Fitting a helical minibinder to a SoFic-like C-terminal domain

A long, mostly nonpolar surface with charged residues toward one end poses two chemical problems. A binder must cover the oily side chains with shapes that fit, and it must avoid stripping water from a charge without offering it a partner. The surface here belongs to the adenylyltransferase SoFic-like C-terminal domain-containing protein from Flavihumibacter sp. CACIAM 22H1.

The target sequence is: MVNNGLLEIPILYLSKYIIENKRAYYEGLRKVTEENKWTDWIMYMLDGIETTALYTQQKIDSIIILMSETEKFLKEKAGDIYSKELLEIIFRQPYSKRKFLEDEGLVKKKTAGTYLAKLEEIGLLNSITVGKEKLYINRRLFDILKK

The starting design, a 65-residue minibinder with two helices, is: GKEEVEEFKRRVRAAADEFVASVEERVANEDSPHRRRFAIKLAKSFGKILAETAIELVDRPAEEQ

This is the structural model for those sequences.
Amino acid sequence: MVNNGLLEIPILYLSKYIIENKRAYYEGLRKVTEENKWTDWIMYMLDGIETTALYTQQKIDSIIILMSETEKFLKEKAGDIYSKELLEIIFRQPYSKRKFLEDEGLVKKKTAGTYLAKLEEIGLLNSITVGKEKLYINRRLFDILKK
Amino acid sequence: GKEEVEEFKRRVRAAADEFVASVEERVANEDSPHRRRFAIKLAKSFGKILAETAIELVDRPAEEQ
């Protein structure tokens, strides 16, 4: 499993395009391999790229709106812990954990859990336990990316 | 052939650049400098990864030729 967060989303969206149009994908490959004809394969890939880029653009637009709403809410309900660095951490991927805050130098180990607990208390994150780890889900971000 | 693949690579890289430029334009009036920078950073990363992945997929058939 790759843990690069939002940076891997374009790969998922391109893969989704291919999966949803896989007959044309494999027919294009067949023509390259068996007939040395590249046109259908190239056009398929260009259409996939263009579709994926437009889809991703819409997602970025939605994320920026959500960030703005979340920033306003954080300043109102938890201004004492607010920083733009904290906002970026919880938007870097659809979940957070203590190590993310610690590795960025935002807070020391003793404080990272307190910050995440506050974010859960005000309703921005929801925790789940996966194995030994407690993960704090940014549900609204997750929903934007999943859709 | 090889010429078609190289033309594809040029078009994909240009499309990635246009994608980044489009996001830069759409966020130009965003009041928050840090949200603007975040969006542009995300777009640059998305464009790069998308272009590299697409080029990799097209190159695989060419390597078998």

Every structure and binding outcome described here is a computational prediction, not a measurement. Each round is compared with the template, the best design so far, and its changes are carried forward only if they improve on it.

Round 1 makes S32D, and the predicted effect is negative. Ser32, in the binder's connecting loop, only grazes target Glu71. Aspartate forms a salt bridge with target Lys84 but also puts a negative charge near Glu71, and that repulsion may outweigh the new attraction.

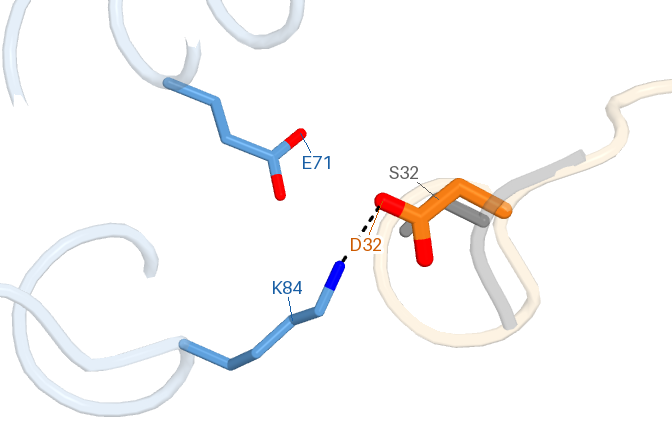
S32D beside target Glu71 and Lys84, with the old side chain gray, the new one orange and target residues blue. Each close-up shows one of several predicted models, with close polar atoms joined by dashes; the text follows the consensus of the predictions, so the two can differ.

In round 2, V58A is computed to be favorable and enters the template. Val58, on the binder's second helix, rests against target Trp41 and Met45, while alanine keeps only Trp41. On the first helix, binder Val12 gains contact with target Ile49. A smaller side chain may let the helices settle better, so a local loss of contact need not be a loss overall.

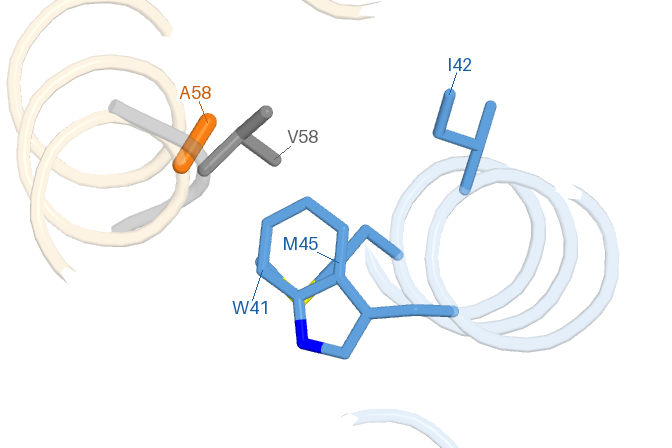
V58A with target Trp41, Ile42 and Met45.

Round 3 tries L42Y, which is predicted to be severely damaging. Leu42, on the second helix, fits against target Leu6 and Ile60, whereas tyrosine only brushes target Ile60, Ile63 and Leu145. A turn away, binder Phe46 trades target Leu6 and Ile60 for Tyr13 and Thr52, and binder Ile49 loses target Ile11. The larger ring appears to disturb its neighbors' packing.

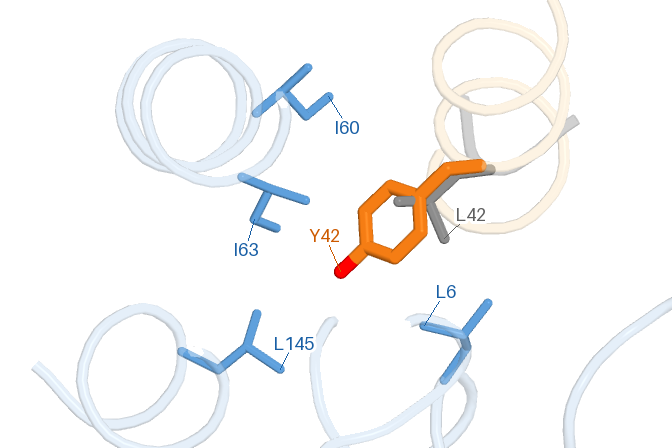
L42Y with target Leu6, Ile60, Ile63 and Leu145.

F38L, in round 4, is strongly disfavored by the calculation. Phe38, early in the binder's second helix, lies against target Met67 and Phe91. With leucine, the binder cannot be placed reliably, so there are no new contacts to read. Leucine is also nonpolar, which suggests that the ring's size or flat face matters.

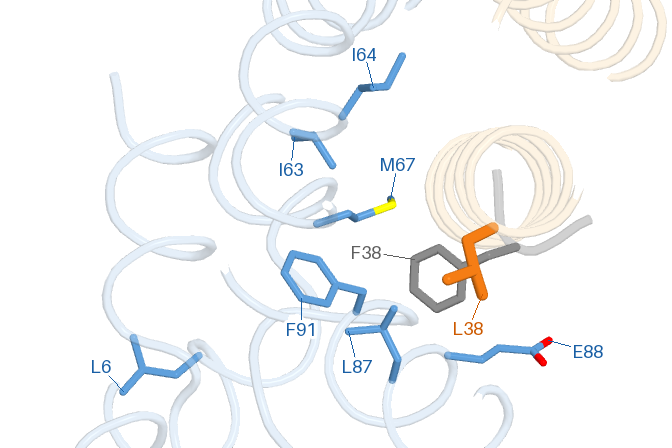
F38L among target residues including Met67, Leu87, Glu88 and Phe91.

Round 5 introduces I49T, and the predicted effect is positive. Binder Ile49, midway along the second helix, touches target Leu7 and Ile11. Threonine keeps both, adds target Pro10 and hydrogen bonds to the Leu7 backbone, although binder Pro61 loses target Trp41. Threonine is branched like isoleucine but smaller, and its hydroxyl may suit a spot where backbone is within reach. The template now carries I49T/V58A.

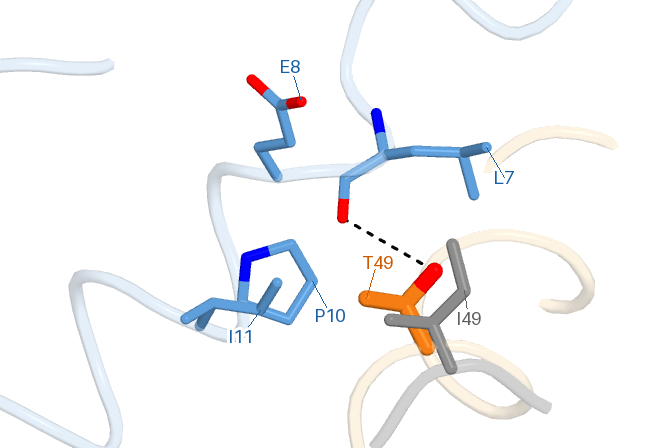
I49T with target Leu7, Glu8, Pro10 and Ile11.

Round 6 combines F38N/L42R/T53I and is computed to be highly unfavorable. In the template, Phe38 meets target Met67, Glu88 and Phe91, binder Leu42 meets target Leu6 and Ile60, and binder Thr53 meets target Ile11. The variant yields no trustworthy complex. Putting an amide and a charge into largely nonpolar packing is a plausible cause, but the three changes cannot be separated.

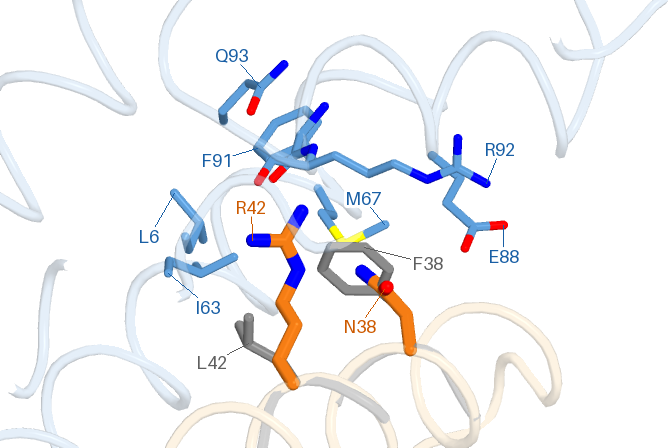
F38N/L42R laid onto the template's pose, with target residues including Leu6, Met67, Glu88 and Phe91.

In round 7, A62E is disfavored by the calculation. Ala62, at the end of the binder's second helix, skims target Trp38, and glutamate finds no lasting partner. Binder Thr49, Leu57 and Pro61 lose their packing against target Leu7, Met45 and Leu29, respectively. The interface seems to loosen, though the contacts do not show why.

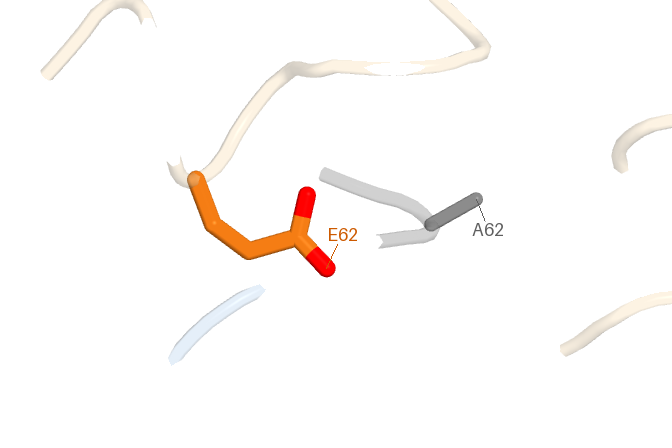
A62E with the old binder laid onto the new pose and no target residue near enough to draw.

Round 8 makes A39D, with a strongly negative predicted effect. Ala39, on the binder's second helix, sets its methyl group against target Ile64. With aspartate, the binder's position becomes uncertain. A larger, charged group probably fits poorly against this hydrocarbon side chain, which cannot replace the water a carboxylate would lose.

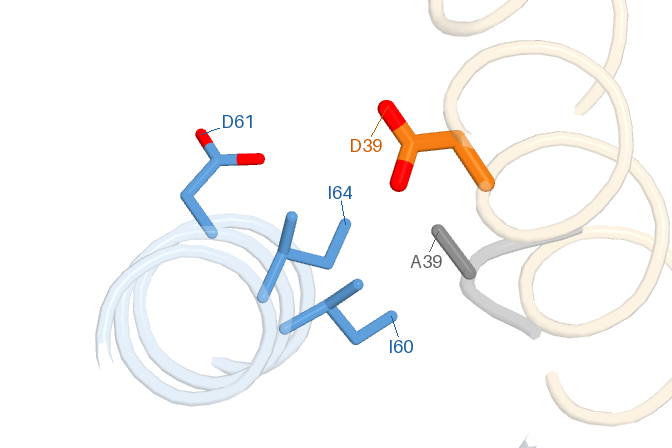
A39D with target Ile60, Asp61 and Ile64.

L50M, in round 9, is predicted to be tolerated, with no clear gain. Binder Leu50, on the second helix, contacts target Leu14, Ile49 and Thr52, and methionine keeps the latter two. Binder Phe19 picks up target Ile60, while binder Thr49 loses packing against target Leu7. A flexible nonpolar chain of similar size seems an even trade, and the template keeps leucine.

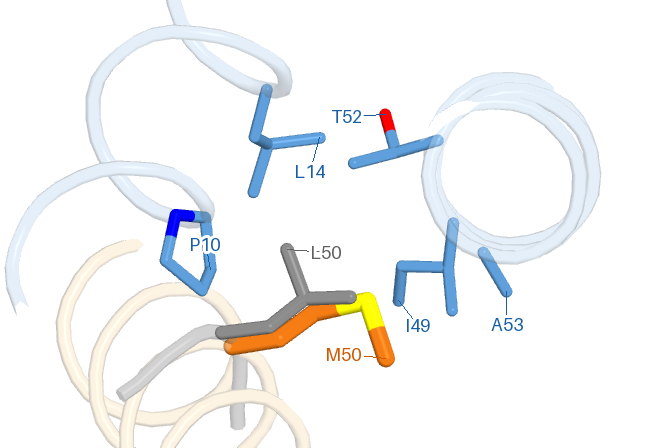
L50M with target Pro10, Leu14, Ile49, Thr52 and Ala53.

Round 10 brings E30W/K41N/T49L, which is predicted to be very damaging. In the template, loop residue Glu30 lightly touches target Ile64, binder Lys41 forms a salt bridge with target Glu88, and binder Thr49 bonds to the target backbone. No dependable arrangement emerges for the variant. Asparagine lacks the charge for that bridge, leucine lacks the hydroxyl, and tryptophan adds bulk, so any of them could contribute.

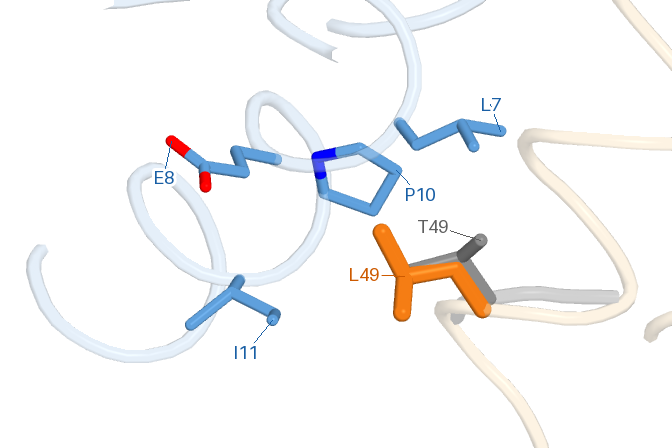
T49L with target Leu7, Glu8, Pro10 and Ile11.

For R26S/H34Q/L57E, in round 11, the predicted effect is neutral. On the binder's first helix, Arg26 lies along target Gln57 and forms a salt bridge with target Asp61, while serine offers only a hydrogen bond to Asp61. On the second helix, Gln34 keeps histidine's contact with target Lys84 and adds a hydrogen bond to its backbone. Binder Glu57 stays against target Met45 and bonds to target Tyr25, but binder Thr49 loses packing against target Leu7. Gains and losses may cancel, and the template is unchanged.

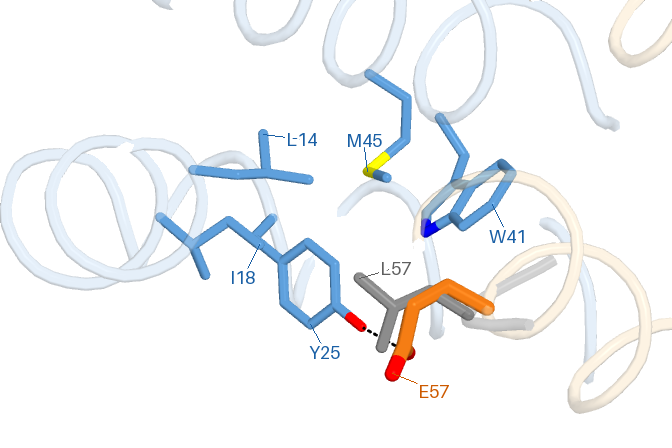
L57E with target Leu14, Ile18, Tyr25, Trp41 and Met45.

Round 12 tests H34E/F46L/T49E, and the calculation strongly disfavors it. Binder Glu34 adds a salt bridge to target Lys84. Binder Leu46 keeps target Pro10, Thr56 and Ile60 but exchanges Leu6 for Leu7. Binder Glu49 loses the backbone hydrogen bond and target Ile11, and binder Leu50 loses target Leu14. Removing a ring and placing a charge beside nonpolar residues may both be costly, even though binder Pro61 gains target Val32 and Trp41.

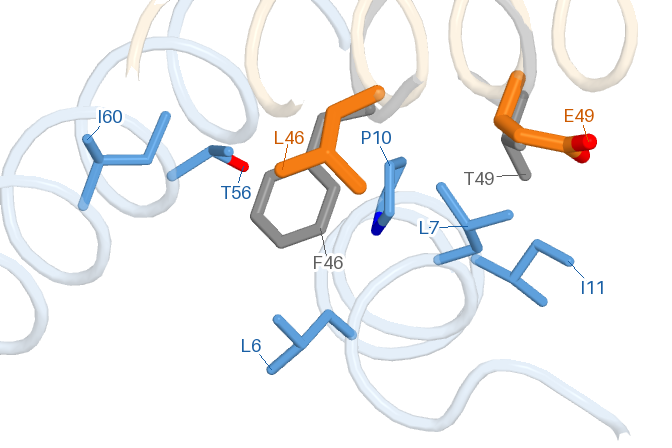
F46L/T49E with target Leu6, Leu7, Pro10, Ile11, Thr56 and Ile60.

In round 13, A39T is computed to be very unfavorable. Threonine touches target Ile64, as alanine does. Binder His34 gains a hydrogen bond to target Glu71, while binder Arg37 comes near the like charge of target Lys84. These contacts hardly explain so large an effect. Together with A39D, the result suggests room for only a small side chain, and both replacements also favor a helix less than alanine does.

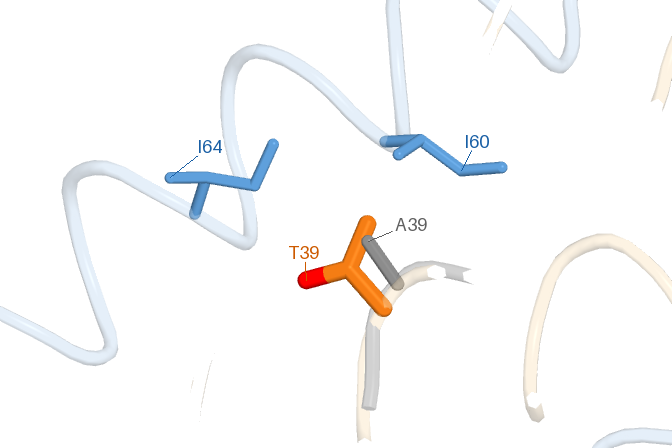
A39T with target Ile60 and Ile64.

Round 14 makes V5I/E30D/L42Y, and the predicted effect is negative. Each new residue keeps its predecessor's partners: Ile5 on the first helix meets target Trp38, Asp30 grazes target Ile64, and Tyr42 meets target Leu6 and Ile60. However, binder Phe46 loses target Leu6, and binder Leu50 loses target Thr52. Tyrosine may again be unsettling its neighbors. The setback is smaller than in round 3, but both the template and the accompanying changes differ.

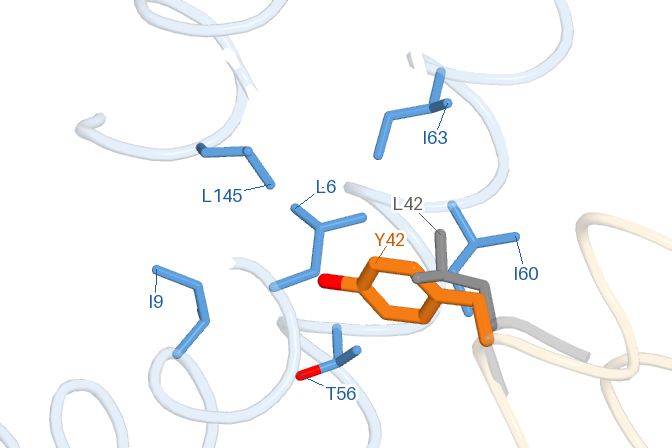
L42Y among target residues including Leu6, Ile9, Thr56 and Ile60.

F38D, in round 15, is predicted to be severely damaging. It removes the ring that lies against target Met67, Glu88 and Phe91, and no reliable placement is found. Repulsion from Glu88 may contribute, but leucine also fares badly here, so loss of the ring is the simpler shared explanation.

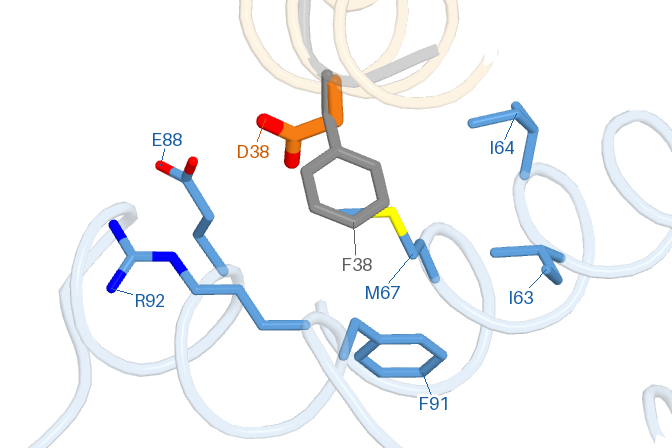
F38D laid onto the template's pose, with target residues including Met67, Glu88, Phe91 and Arg92.

Round 16 combines H34Q/P61V/A62E, which is predicted to be advantageous and becomes the template. Binder Gln34 again adds a hydrogen bond to the backbone of target Lys84. At the other end of that helix, Val61 keeps proline's contacts with target Leu29 and Trp38 and adds Trp41. Binder Glu62 now rests against target Trp38, while binder Phe8 loses target Ile49. Unlike proline, valine has a backbone NH to bond within the helix, which might help position the next residue. Still, no single change can take the credit: A62E alone is disfavored, and H34Q otherwise appears only in a neutral combination.

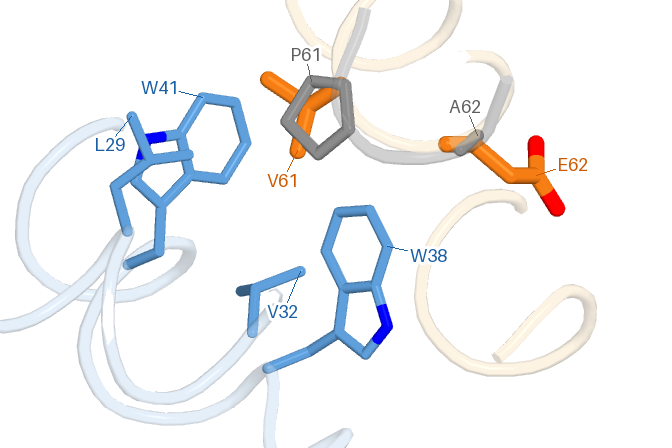
P61V/A62E with target Leu29, Val32, Trp38 and Trp41.

The best design overall carries H34Q/I49T/V58A/P61V/A62E, and the calculation strongly favors it over the start. Its sequence is: GKEEVEEFKRRVRAAADEFVASVEERVANEDSPQRRRFAIKLAKSFGKTLAETAIELADRVEEEQ

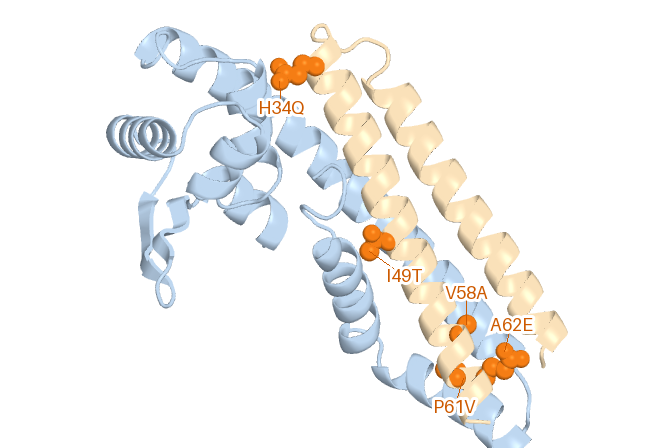
The whole final complex, with the target pale blue, the binder pale orange and side chains that differ from the start as orange spheres.

The predictions favor a binder that lays a continuous nonpolar face along this target. Its second helix should offer an aromatic ring at position 38 for target Met67 and Phe91, a small alanine at 39 for target Ile64, and leucine at 42 for target Leu6 and Ile60. Binder Phe46 continues that face, although it is never changed alone, and position 50 accepts leucine or methionine. On the first helix, Phe8 and Phe19 supply further modelled packing, but no round tests them.

Farther along, the calculations prefer threonine to isoleucine at binder position 49, beside target Pro10 and Ile11. Its backbone hydrogen bond is absent from the final model, so its smaller size may matter as much as its hydroxyl. Near target Trp38 and Trp41, they favor binder Ala58, along with Val61 and Glu62 when these come with Gln34 at target Lys84. They disfavor removing the ring at binder position 38, enlarging 39, putting tyrosine at 42 and bringing a negative charge near target Glu71. A new salt bridge does not by itself ensure better predicted binding, so polar contacts are best added where they leave the nonpolar fit intact.